# Mutating an antibody against a Bacillaceae PqqD family protein

The target is a PqqD family protein from Bacillaceae, possibly one domain of it: MAIKINKHIIFHEEKNESMLINFVDNYMIGLDQVSTLIWKELMKDRDEIEIINYLAEKYQEDKKLLYKDVKEFLNDLEQAGVIKK

The starting design is an antibody Fv, numbered sequentially along each chain: VH: QVQLVQSGAEVKKPGASVKVSCRASGYTFTMYPISWVRQAPGQGLEWMGWILPAYGKTDYSQKLQGRVTMTTDTSTNTVYMELRTLQSDDTAVYYCARLDLIYDIRTGDYYEDVWGQGTTVTVSS VL: DVVMTQSPLSLPVTLGQPASISCRSSQSLVDFFGNNMLNWFQQGPGQSPRRLIYKASTRDSGVPDRFSGSGSGTDFTLKISRVEAEDVGVYYCMQMLQPPHTFGGGTKVEIK

The two are predicted to dock like this:
């Protein structure tokens, strides 16, 4: 199931920080390190399950914990209008 | 530990220009906008404009459009505000501030505002 | 530009009594997310301003709970339930919906 990213969102990353910027609707969202990783997978057109599987394999993390984190982050982004499911 | 430190007081004649600096520390300079706000003696606060250093994107108040220019030097984490064609009613304390609302997804809150100490600019004949 | 109108301009208050400051905008301050994009700032004598309230009603960290913000759309209120001596200063509302951002004219709170 494809997740659509709001076309006005710009991703900016510098060192250990990143930000989602919408110059049209005038908002900015600061991302922590985990949220940054999830967002980078979204930009590769990966769906929720693909993101969980990739991150679990790459970082050898528990899929149940990642599922919760990924789902919460994506829900937050959807409520903010950054993505559509 | 986020800090904004401004350059010192200036005395100028009408028609001159002033360039006030604002050096940032304690955060990633390029990622956050810096606003400039001024306050004439005995008067309220007036937003002048802002700059986002990463993109050099600026927006200026309509009143000051054409007279104000904001720039950055990322090697020194410094924002500059230049106000040209000074008049006596430009006499004010000039503040730089990180005051724009940036949502922190980690905490569910917004980042705190940070203000410089202010720079007094006096325009007199 | 969004015009912000504050009242009163001067507010002498007896210690321990409530204070109420009004702010009105020339257009709705509701953003894309349904937030009321209005901030309240306090400026003590000789000091830089500091934010007290963001999004109309959310207190910043470290701000005493005697300060509260309310309102929506175009009409907003800052209340101090019991004024203390340290609350002396000038209070400003500021719309954060869109550039150019604009301040209200300020309300000077004094102890009488």
């Amino acid at each position: 199931m494809a997740i659509k990213i709001n076309k006005h969102i710009i991703f900016h990353e510098e060192k250990n920080e990143s930000m989602l910027i919408n110059f049209v609707d005038n908002y900015m969202i600061g991302l922590d390190q985990v949220s940054t990783l999830i967002w980078k997978e979204l930009m590769k057109d990966r769906d929720e399950i693909e993101i969980i599987n990739y991150l679990a394999e790459k970082y050898q993390e528990d899929k149940k914990l990642l599922y919760k984190d990924v789902k919460e982050f994506l829900n937050d982004l959807e409520q903010a209008g950054v993505i559509k499911k | 530990q986020v800090q904004l430190v401004q350059s010192g007081a200036e005395v100028k004649k009408p028609g001159a220009s002033v360039k006030v600096s604002c050096r940032a520390s304690g955060y990633t300079f390029t990622m956050y906008p810096i606003s400039w706000v001024r306050q004439a003696p005995g008067q309220g606060l007036e937003w002048m404009g802002w700059i986002l250093p990463a993109y050099g994107k600026t927006d200026y108040s309509q009143k000051l459009q054409g007279r104000v220019t904001m720039t950055t030097d990322t090697s020194t984490n410094t924002v500059y505000m230049e106000l040209r064609t000074l008049q006596s009613d430009d006499t004010a304390v000039y503040y730089c501030a990180r005051l724009d609302l940036i949502y922190d997804i980690r905490t569910g809150d917004y980042y705190e505002d940070v203000w410089g100490q202010g720079t007094t600019v006096t325009v007199s004949s | 530009d969004v015009v912000m109108t504050q009242s009163p301009l001067s507010l002498p208050v007896t210690l321990g009594q409530p204070a109420s400051i009004s702010c009105r905008s020339s257009q709705s301050l509701v953003d894309f997310f349904g937030n009321n994009m209005l901030n309240w700032f306090q400026q003590g004598p000789g000091q830089s301003p500091r934010r007290l309230i963001y999004k109309a009603s959310t207190r910043d960290s470290g701000v005493p709970d005697r300060f509260s913000g309310s309102g929506s759309g175009t009409d907003f209120t800052l209340k101090i339930s019991r004024v203390e001596a340290e609350d002396v200063g000038v209070y400003y509302c500021m719309q954060m919906l869109q550039p150019p951002h604009t301040f209200g004219g300020g309300t000077k709170v004094e102890i009488k």

All structures and binding effects here are computed, and none has been measured.

The heavy chain makes most of the contact. CDR-H1 lies across target His12, Glu14, Glu17 and Met19, while CDR-H2 meets target Ile10, His12 and Phe23. CDR-H3 forms backbone hydrogen bonds with the target strand at Met28 and Gly30 and reaches helical Phe73. Light-chain Phe33 rests against target Tyr27 and Ala80. Each design is made from the incumbent, the best so far, and compared with it.

1. Heavy-chain Ile102 to Val ranks about the same. Valine is one carbon shorter but still branched and nonpolar, and it keeps the contacts with target Met19 and Met28, which probably explains the tolerance. The starting design remains the incumbent.

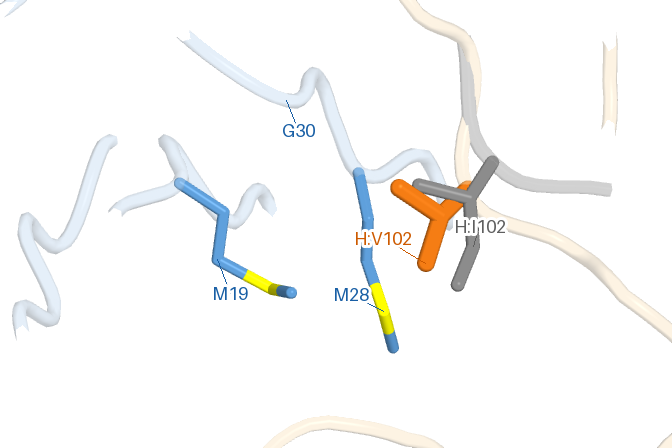
Heavy-chain Ile102 to Val beside target Met19, Met28 and Gly30, with the old side chain gray, the new one orange and target residues blue. Each close-up shows one of several predicted models, with close polar atoms joined by dashes; only those that persist from model to model count as bonds in the text.

2. Heavy-chain Thr30 to Ala with Tyr103 to Glu ranks worse. Alanine lacks the hydroxyl for Thr30's hydrogen bond to target Glu14, and glutamate replaces a ring lying against target Ile29 with a charge. Either could hurt, but the design cannot be placed reliably on the target.

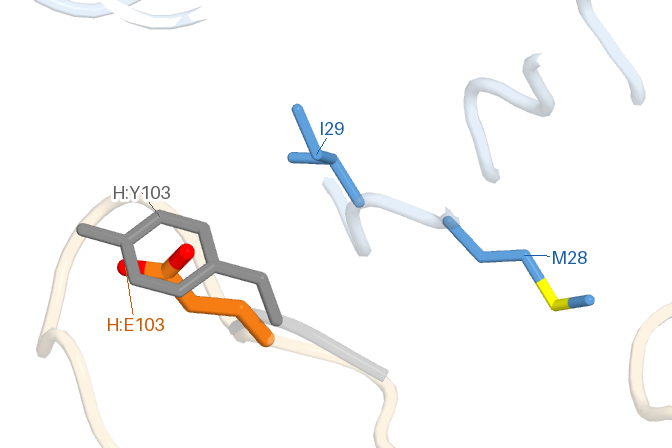
Heavy-chain Tyr103 to Glu near target Met28 and Ile29.

3. Combining heavy-chain Tyr55 to Phe and Ile102 to Asp gives what is expected to be a weaker binder. Tyr55, which hydrogen-bonds to target His12, loses its hydroxyl, and position 102 becomes charged where it faced two target methionines. The binding geometry is uncertain, so these are only possible causes.

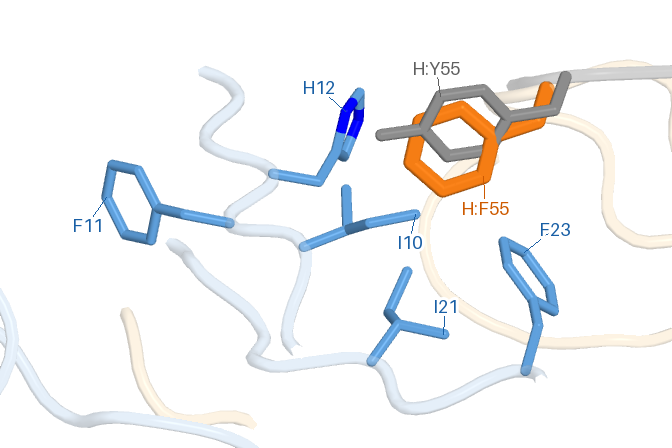
Heavy-chain Tyr55 to Phe, laid onto the earlier design's pose, near target Ile10, His12 and Phe23.

4. With heavy-chain Ile102 to Glu and Tyr103 to Phe, the design ranks worse. No dependable placement emerges. An acid may again suit target Met19 and Met28 poorly, although the loss of Tyr103's hydroxyl could also contribute.

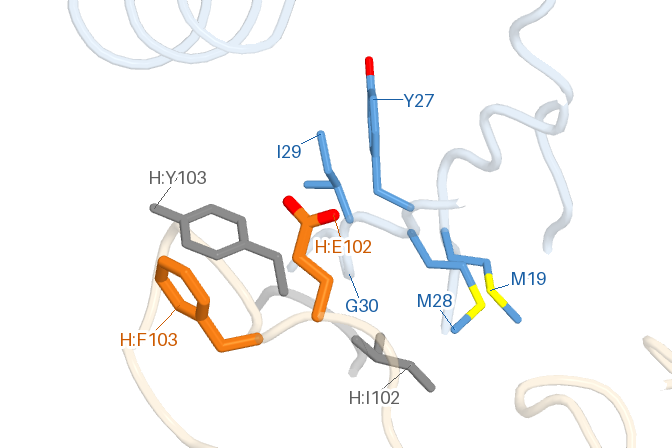
Heavy-chain Ile102 to Glu and Tyr103 to Phe along target Met19, Met28, Ile29 and Gly30.

5. Heavy-chain Ile102 to Leu plus Ile105 to Val is expected to be a weaker binder. Both mutations stay nonpolar, but leucine branches differently and valine may fall short of Ile105's target partners, Ile29, Leu31 and Phe73. The model is too uncertain to confirm a packing defect.

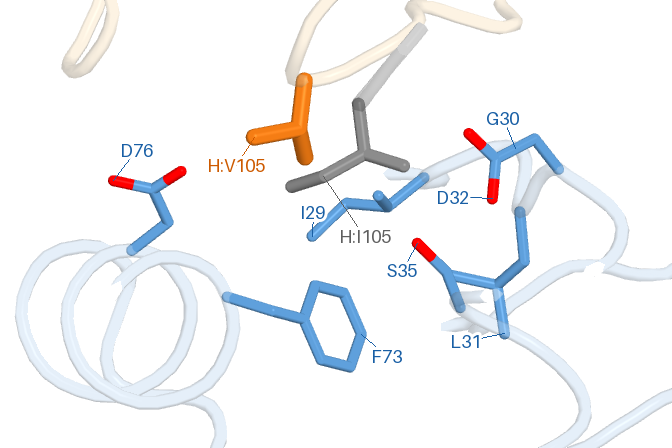
Heavy-chain Ile105 to Val near target Ile29, Leu31 and Phe73.

6. Heavy-chain Tyr55 to Val leaves the ranking essentially unchanged. Tyrosine's contacts with target Ile10 and His12, including the hydrogen bond, give way to packing against target Phe23. That nonpolar contact may offset the loss. The starting design is still the incumbent.

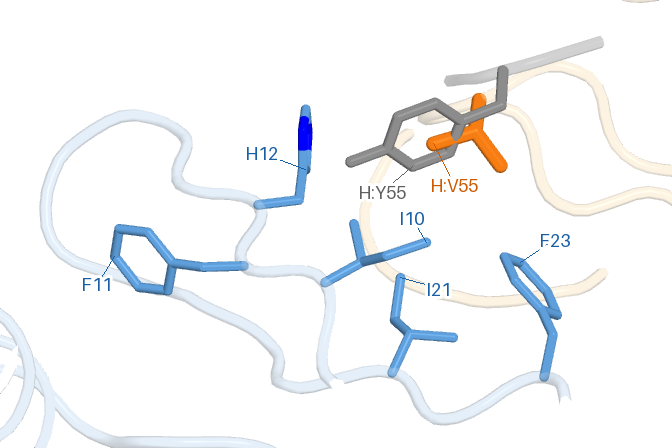
Heavy-chain Tyr55 to Val among target Ile10, His12 and Phe23.

7. Pairing heavy-chain Thr28 to Ser with light-chain Pro99 to Ser ranks worse. Thr28 lies against target Glu14 and hydrogen-bonds to target Glu17, whereas Pro99 only grazes target Asn26. Losing threonine's methyl or proline's rigidity could matter, but there is no trustworthy model of the complex to check.

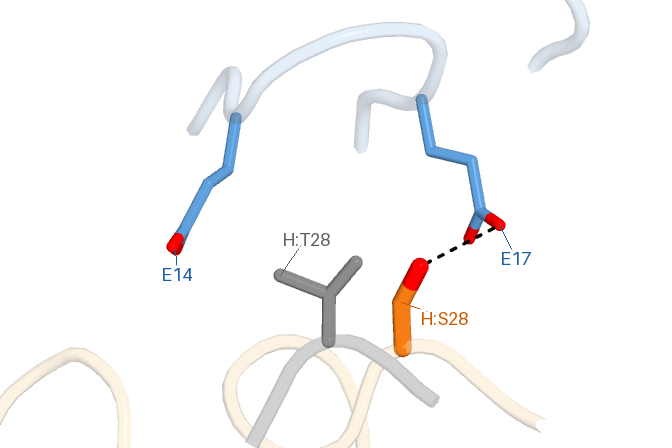
Heavy-chain Thr28 to Ser beside target Glu14 and Glu17.

8. Light-chain Phe32 to Arg is expected to be a far stronger binder. Phenylalanine merely brushes target Asp25 and Ala80. Arginine packs against target Tyr27 and Ala80 and hydrogen-bonds to the Ala80 backbone, so its reach and hydrogen-bond donors probably account for the gain. Heavy-chain contacts shift too, with Tyr55 adding target Ile21 and Phe23. This design becomes the incumbent.

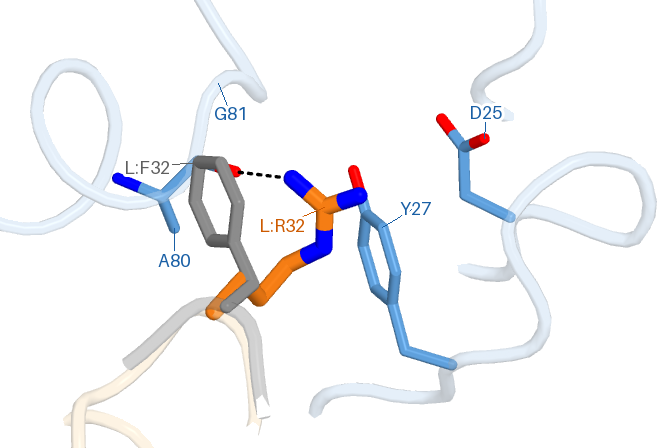
Light-chain Phe32 to Arg near target Asp25, Tyr27 and Ala80, with the old binder laid onto the new pose.

9. Heavy-chain Tyr55 to Ile ranks worse. Tyrosine now spans target Ile10, His12, Ile21 and Phe23 and hydrogen-bonds to His12, while isoleucine keeps only Phe23. The similar valine was tolerated earlier, perhaps because tyrosine then had fewer contacts to lose.

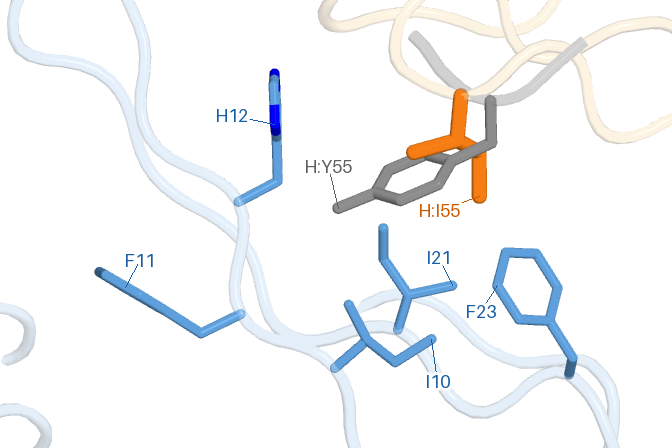
Heavy-chain Tyr55 to Ile among target Ile10, His12, Ile21 and Phe23.

10. Mutating heavy-chain Tyr32 to Phe makes the design rank far worse. Without the hydroxyl, the hydrogen bond to target Glu17 disappears and the ring finds no lasting contact. Heavy-chain Tyr55 also loses its bond to target His12, suggesting that this small change unsettles the wider interface.

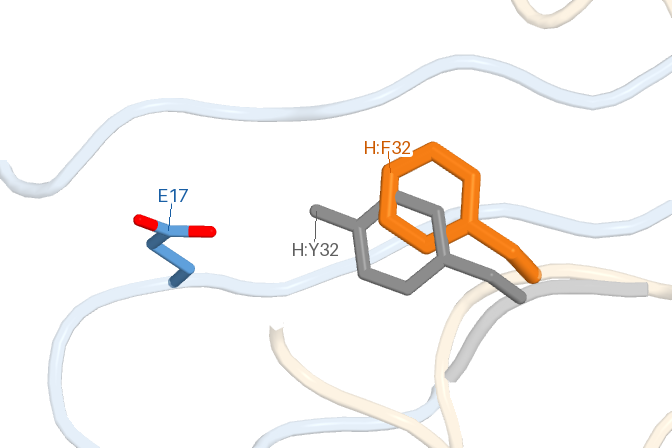
Heavy-chain Tyr32 to Phe beside target Glu17.

11. Heavy-chain Thr28 to Tyr is expected to be a weaker binder. The ring still touches target Glu14 and Lys15, but only rests against target Glu17 where threonine made a hydrogen bond. Heavy-chain Arg106 also loses its salt bridge to target Asp32. The extra bulk apparently cannot repay these polar losses.

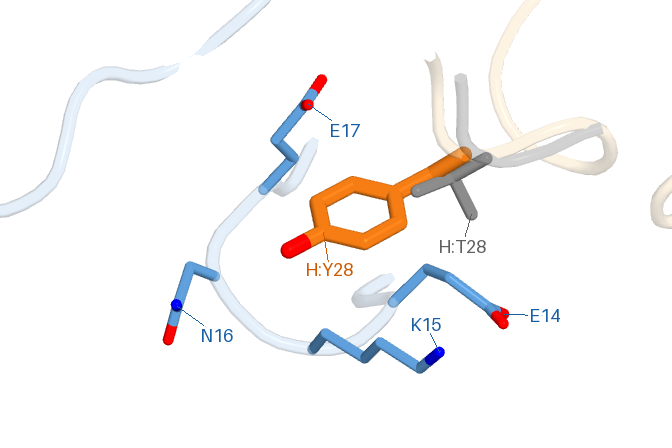
Heavy-chain Thr28 to Tyr near target Glu14, Lys15 and Glu17.

12. Heavy-chain Tyr111 to Gly together with light-chain Leu97 to Val ranks better. The old side chains only skim target Gly30 and Asn26, respectively, and neither replacement makes a persistent contact. The contacts do not explain the gain, and neither mutation can be credited alone. Both pass into the new incumbent.

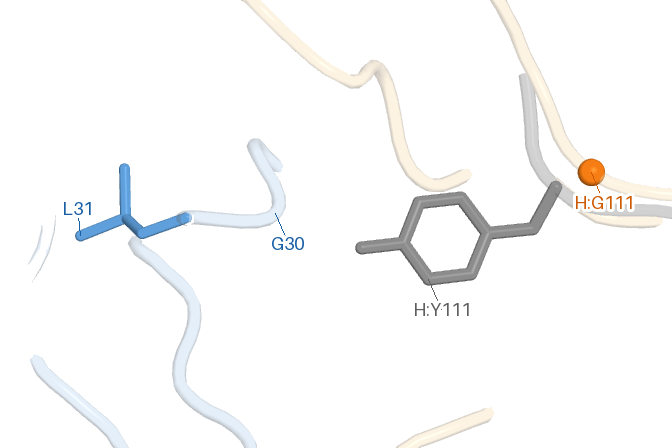
Heavy-chain Tyr111 to Gly near target Gly30 and Leu31.

13. Heavy-chain Ile102 to Tyr ranks far worse. Isoleucine sits against target Met28, whereas tyrosine meets target Met19 instead. Given that valine was tolerated, the site seems to prefer a compact nonpolar side chain to a large ring.

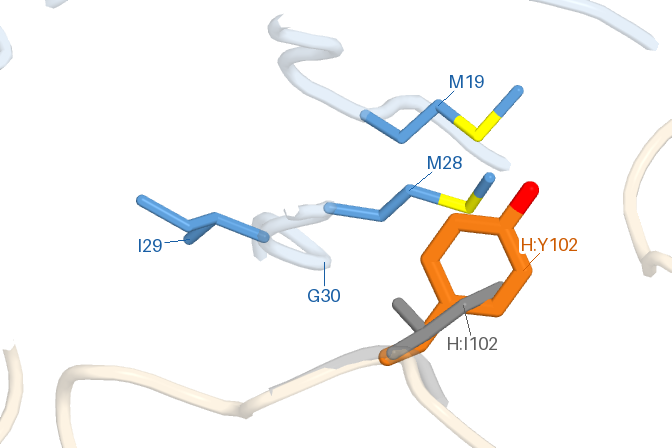
Heavy-chain Ile102 to Tyr beside target Met19 and Met28.

14. A design with heavy-chain Ile105 to Met and Arg106 to Leu is expected to be a far weaker binder. Methionine keeps target Phe73 but trades target Ile29, Asp76 and Leu77 for Val34, Ile38 and Asp69. Leucine cannot maintain the salt bridge to target Asp32, which now has heavy-chain Asp104 close by. Altered packing and charge repulsion may both contribute.

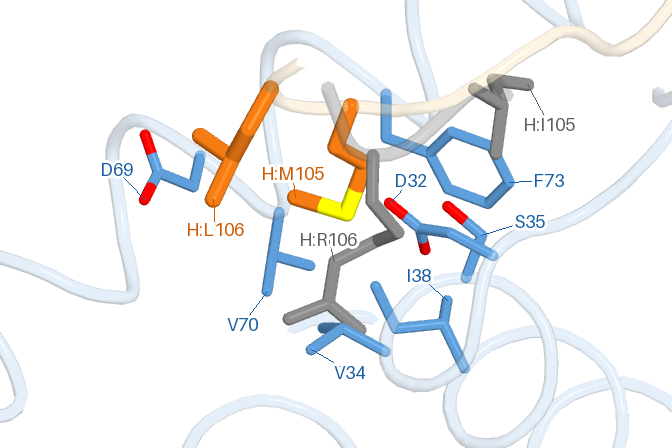
Heavy-chain Ile105 to Met and Arg106 to Leu near target Asp32, Val34, Ile38 and Phe73, with the old binder laid onto the new pose.

15. Heavy-chain Leu52 to Phe with light-chain Asn35 to Asp is expected to be a stronger binder. Phenylalanine keeps target Phe23 and exchanges target Met19 for Met28, while light-chain position 35 has no stable contact before or after. Heavy-chain Thr30 gains hydrogen bonds to target His12, and Ile105 regains its backbone bond to target Gly30. The ring may fit this nonpolar patch better, though its effect is not isolated. The pair carries forward as the incumbent.

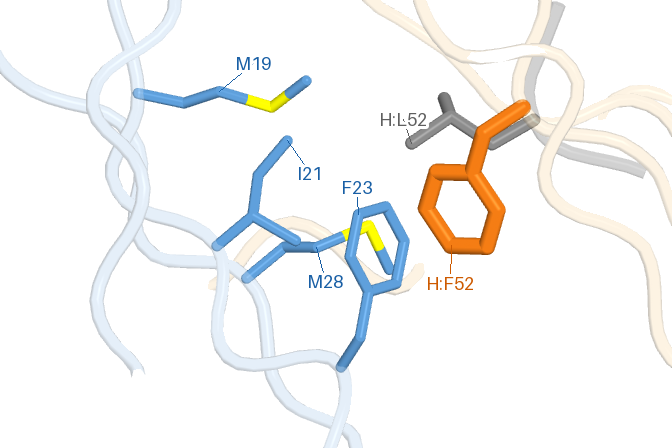
Heavy-chain Leu52 to Phe among target Met19, Phe23 and Met28.

16. Heavy-chain Tyr103 to Phe with light-chain Arg32 to Phe ranks far worse. Phe103 preserves the backbone bonds to target Met28 and Gly30. Light-chain Phe32 touches target Asp25, Tyr27, Ala80 and Gly81 but loses the hydrogen bond to Ala80. Because arginine alone helped so much earlier, its removal is the likelier cause.

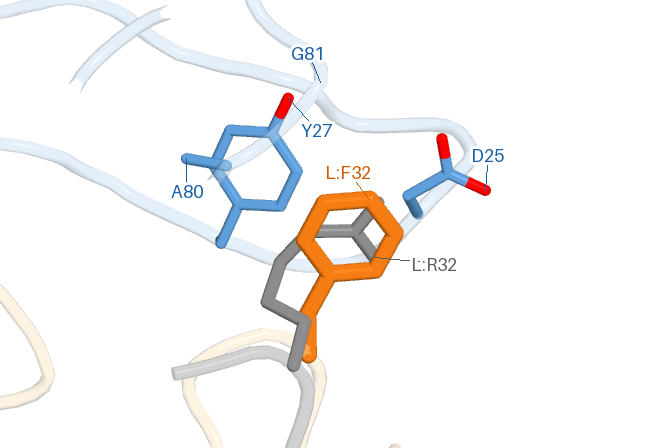
Light-chain Arg32 to Phe near target Asp25, Tyr27, Ala80 and Gly81.

17. The combination of heavy-chain Phe52 to Leu and Ile102 to Phe ranks far worse. Both keep their target partners and add more: Met19 for Leu52, and Ile29 and Gly30 for Phe102. Yet heavy-chain Thr30 loses its bonds to target His12. A ring at 102 may again be too bulky, although the reversal at 52 could share the blame.

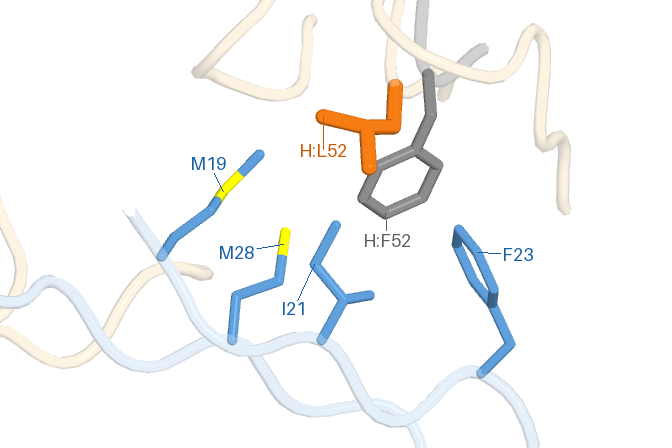
Heavy-chain Phe52 to Leu among target Met19, Phe23 and Met28.

18. Heavy-chain Tyr103 to Phe plus Ile105 to Tyr is expected to be a far weaker binder. Tyr105 gains a hydrogen bond to target Asp76 but leaves target Ile29, and position 103 loses its backbone bonds to target Met28 and Gly30. Phe103 kept those bonds in design 16, so the larger residue at 105 may be displacing the loop.

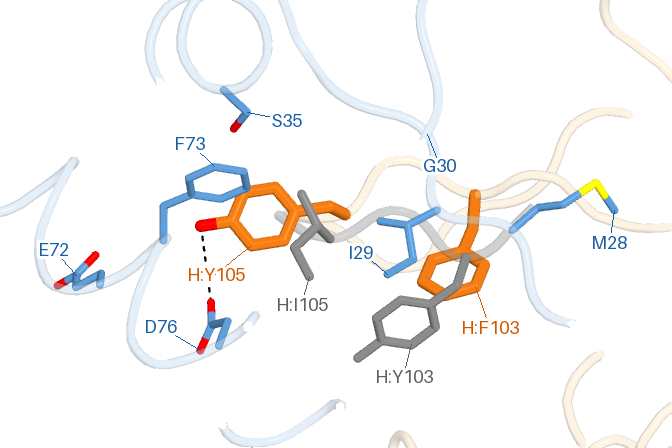
Heavy-chain Tyr103 to Phe and Ile105 to Tyr near target Met28, Gly30, Phe73 and Asp76.

The best overall is design 15, which ranks far better than the start and has a confidently predicted interface. It carries heavy-chain Leu52 to Phe and Tyr111 to Gly, and light-chain Phe32 to Arg, Asn35 to Asp and Leu97 to Val.

Its sequence is: VH: QVQLVQSGAEVKKPGASVKVSCRASGYTFTMYPISWVRQAPGQGLEWMGWIFPAYGKTDYSQKLQGRVTMTTDTSTNTVYMELRTLQSDDTAVYYCARLDLIYDIRTGDYGEDVWGQGTTVTVSS VL: DVVMTQSPLSLPVTLGQPASISCRSSQSLVDRFGDNMLNWFQQGPGQSPRRLIYKASTRDSGVPDRFSGSGSGTDFTLKISRVEAEDVGVYYCMQMVQPPHTFGGGTKVEIK

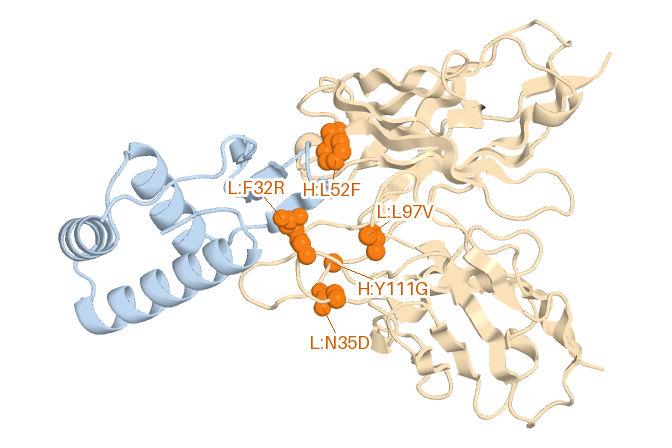
The final complex, with the target pale blue, the binder pale orange and side chains that differ from the start as orange spheres.

The predictions favor a CDR-H3 whose backbone pairs with target Met28 and Gly30, with compact nonpolar side chains alongside: isoleucine or valine at heavy-chain 102, and isoleucine at 105 against target Ile29 and Phe73. Aromatic rings at heavy-chain 52 and 55 appear to suit the patch around target Phe23, though Phe52 improved the ranking only as part of a pair.

Around that core, they favor well-placed hydrogen-bond donors. The clearest cases are light-chain Arg32, reaching the target Ala80 backbone, and heavy-chain Tyr32, although the latter's bond to target Glu17 is absent from the final model. Heavy-chain Thr28 and Thr30 serve target Glu17, Glu14 and His12, and heavy-chain Arg106 complements target Asp32.

The predictions argue against rings at heavy-chain 102 and, from paired mutations only, against acids there or replacing Ile105. They also discourage giving up the polar contacts for extra packing, since touching more of the target does not reliably make a design rank better.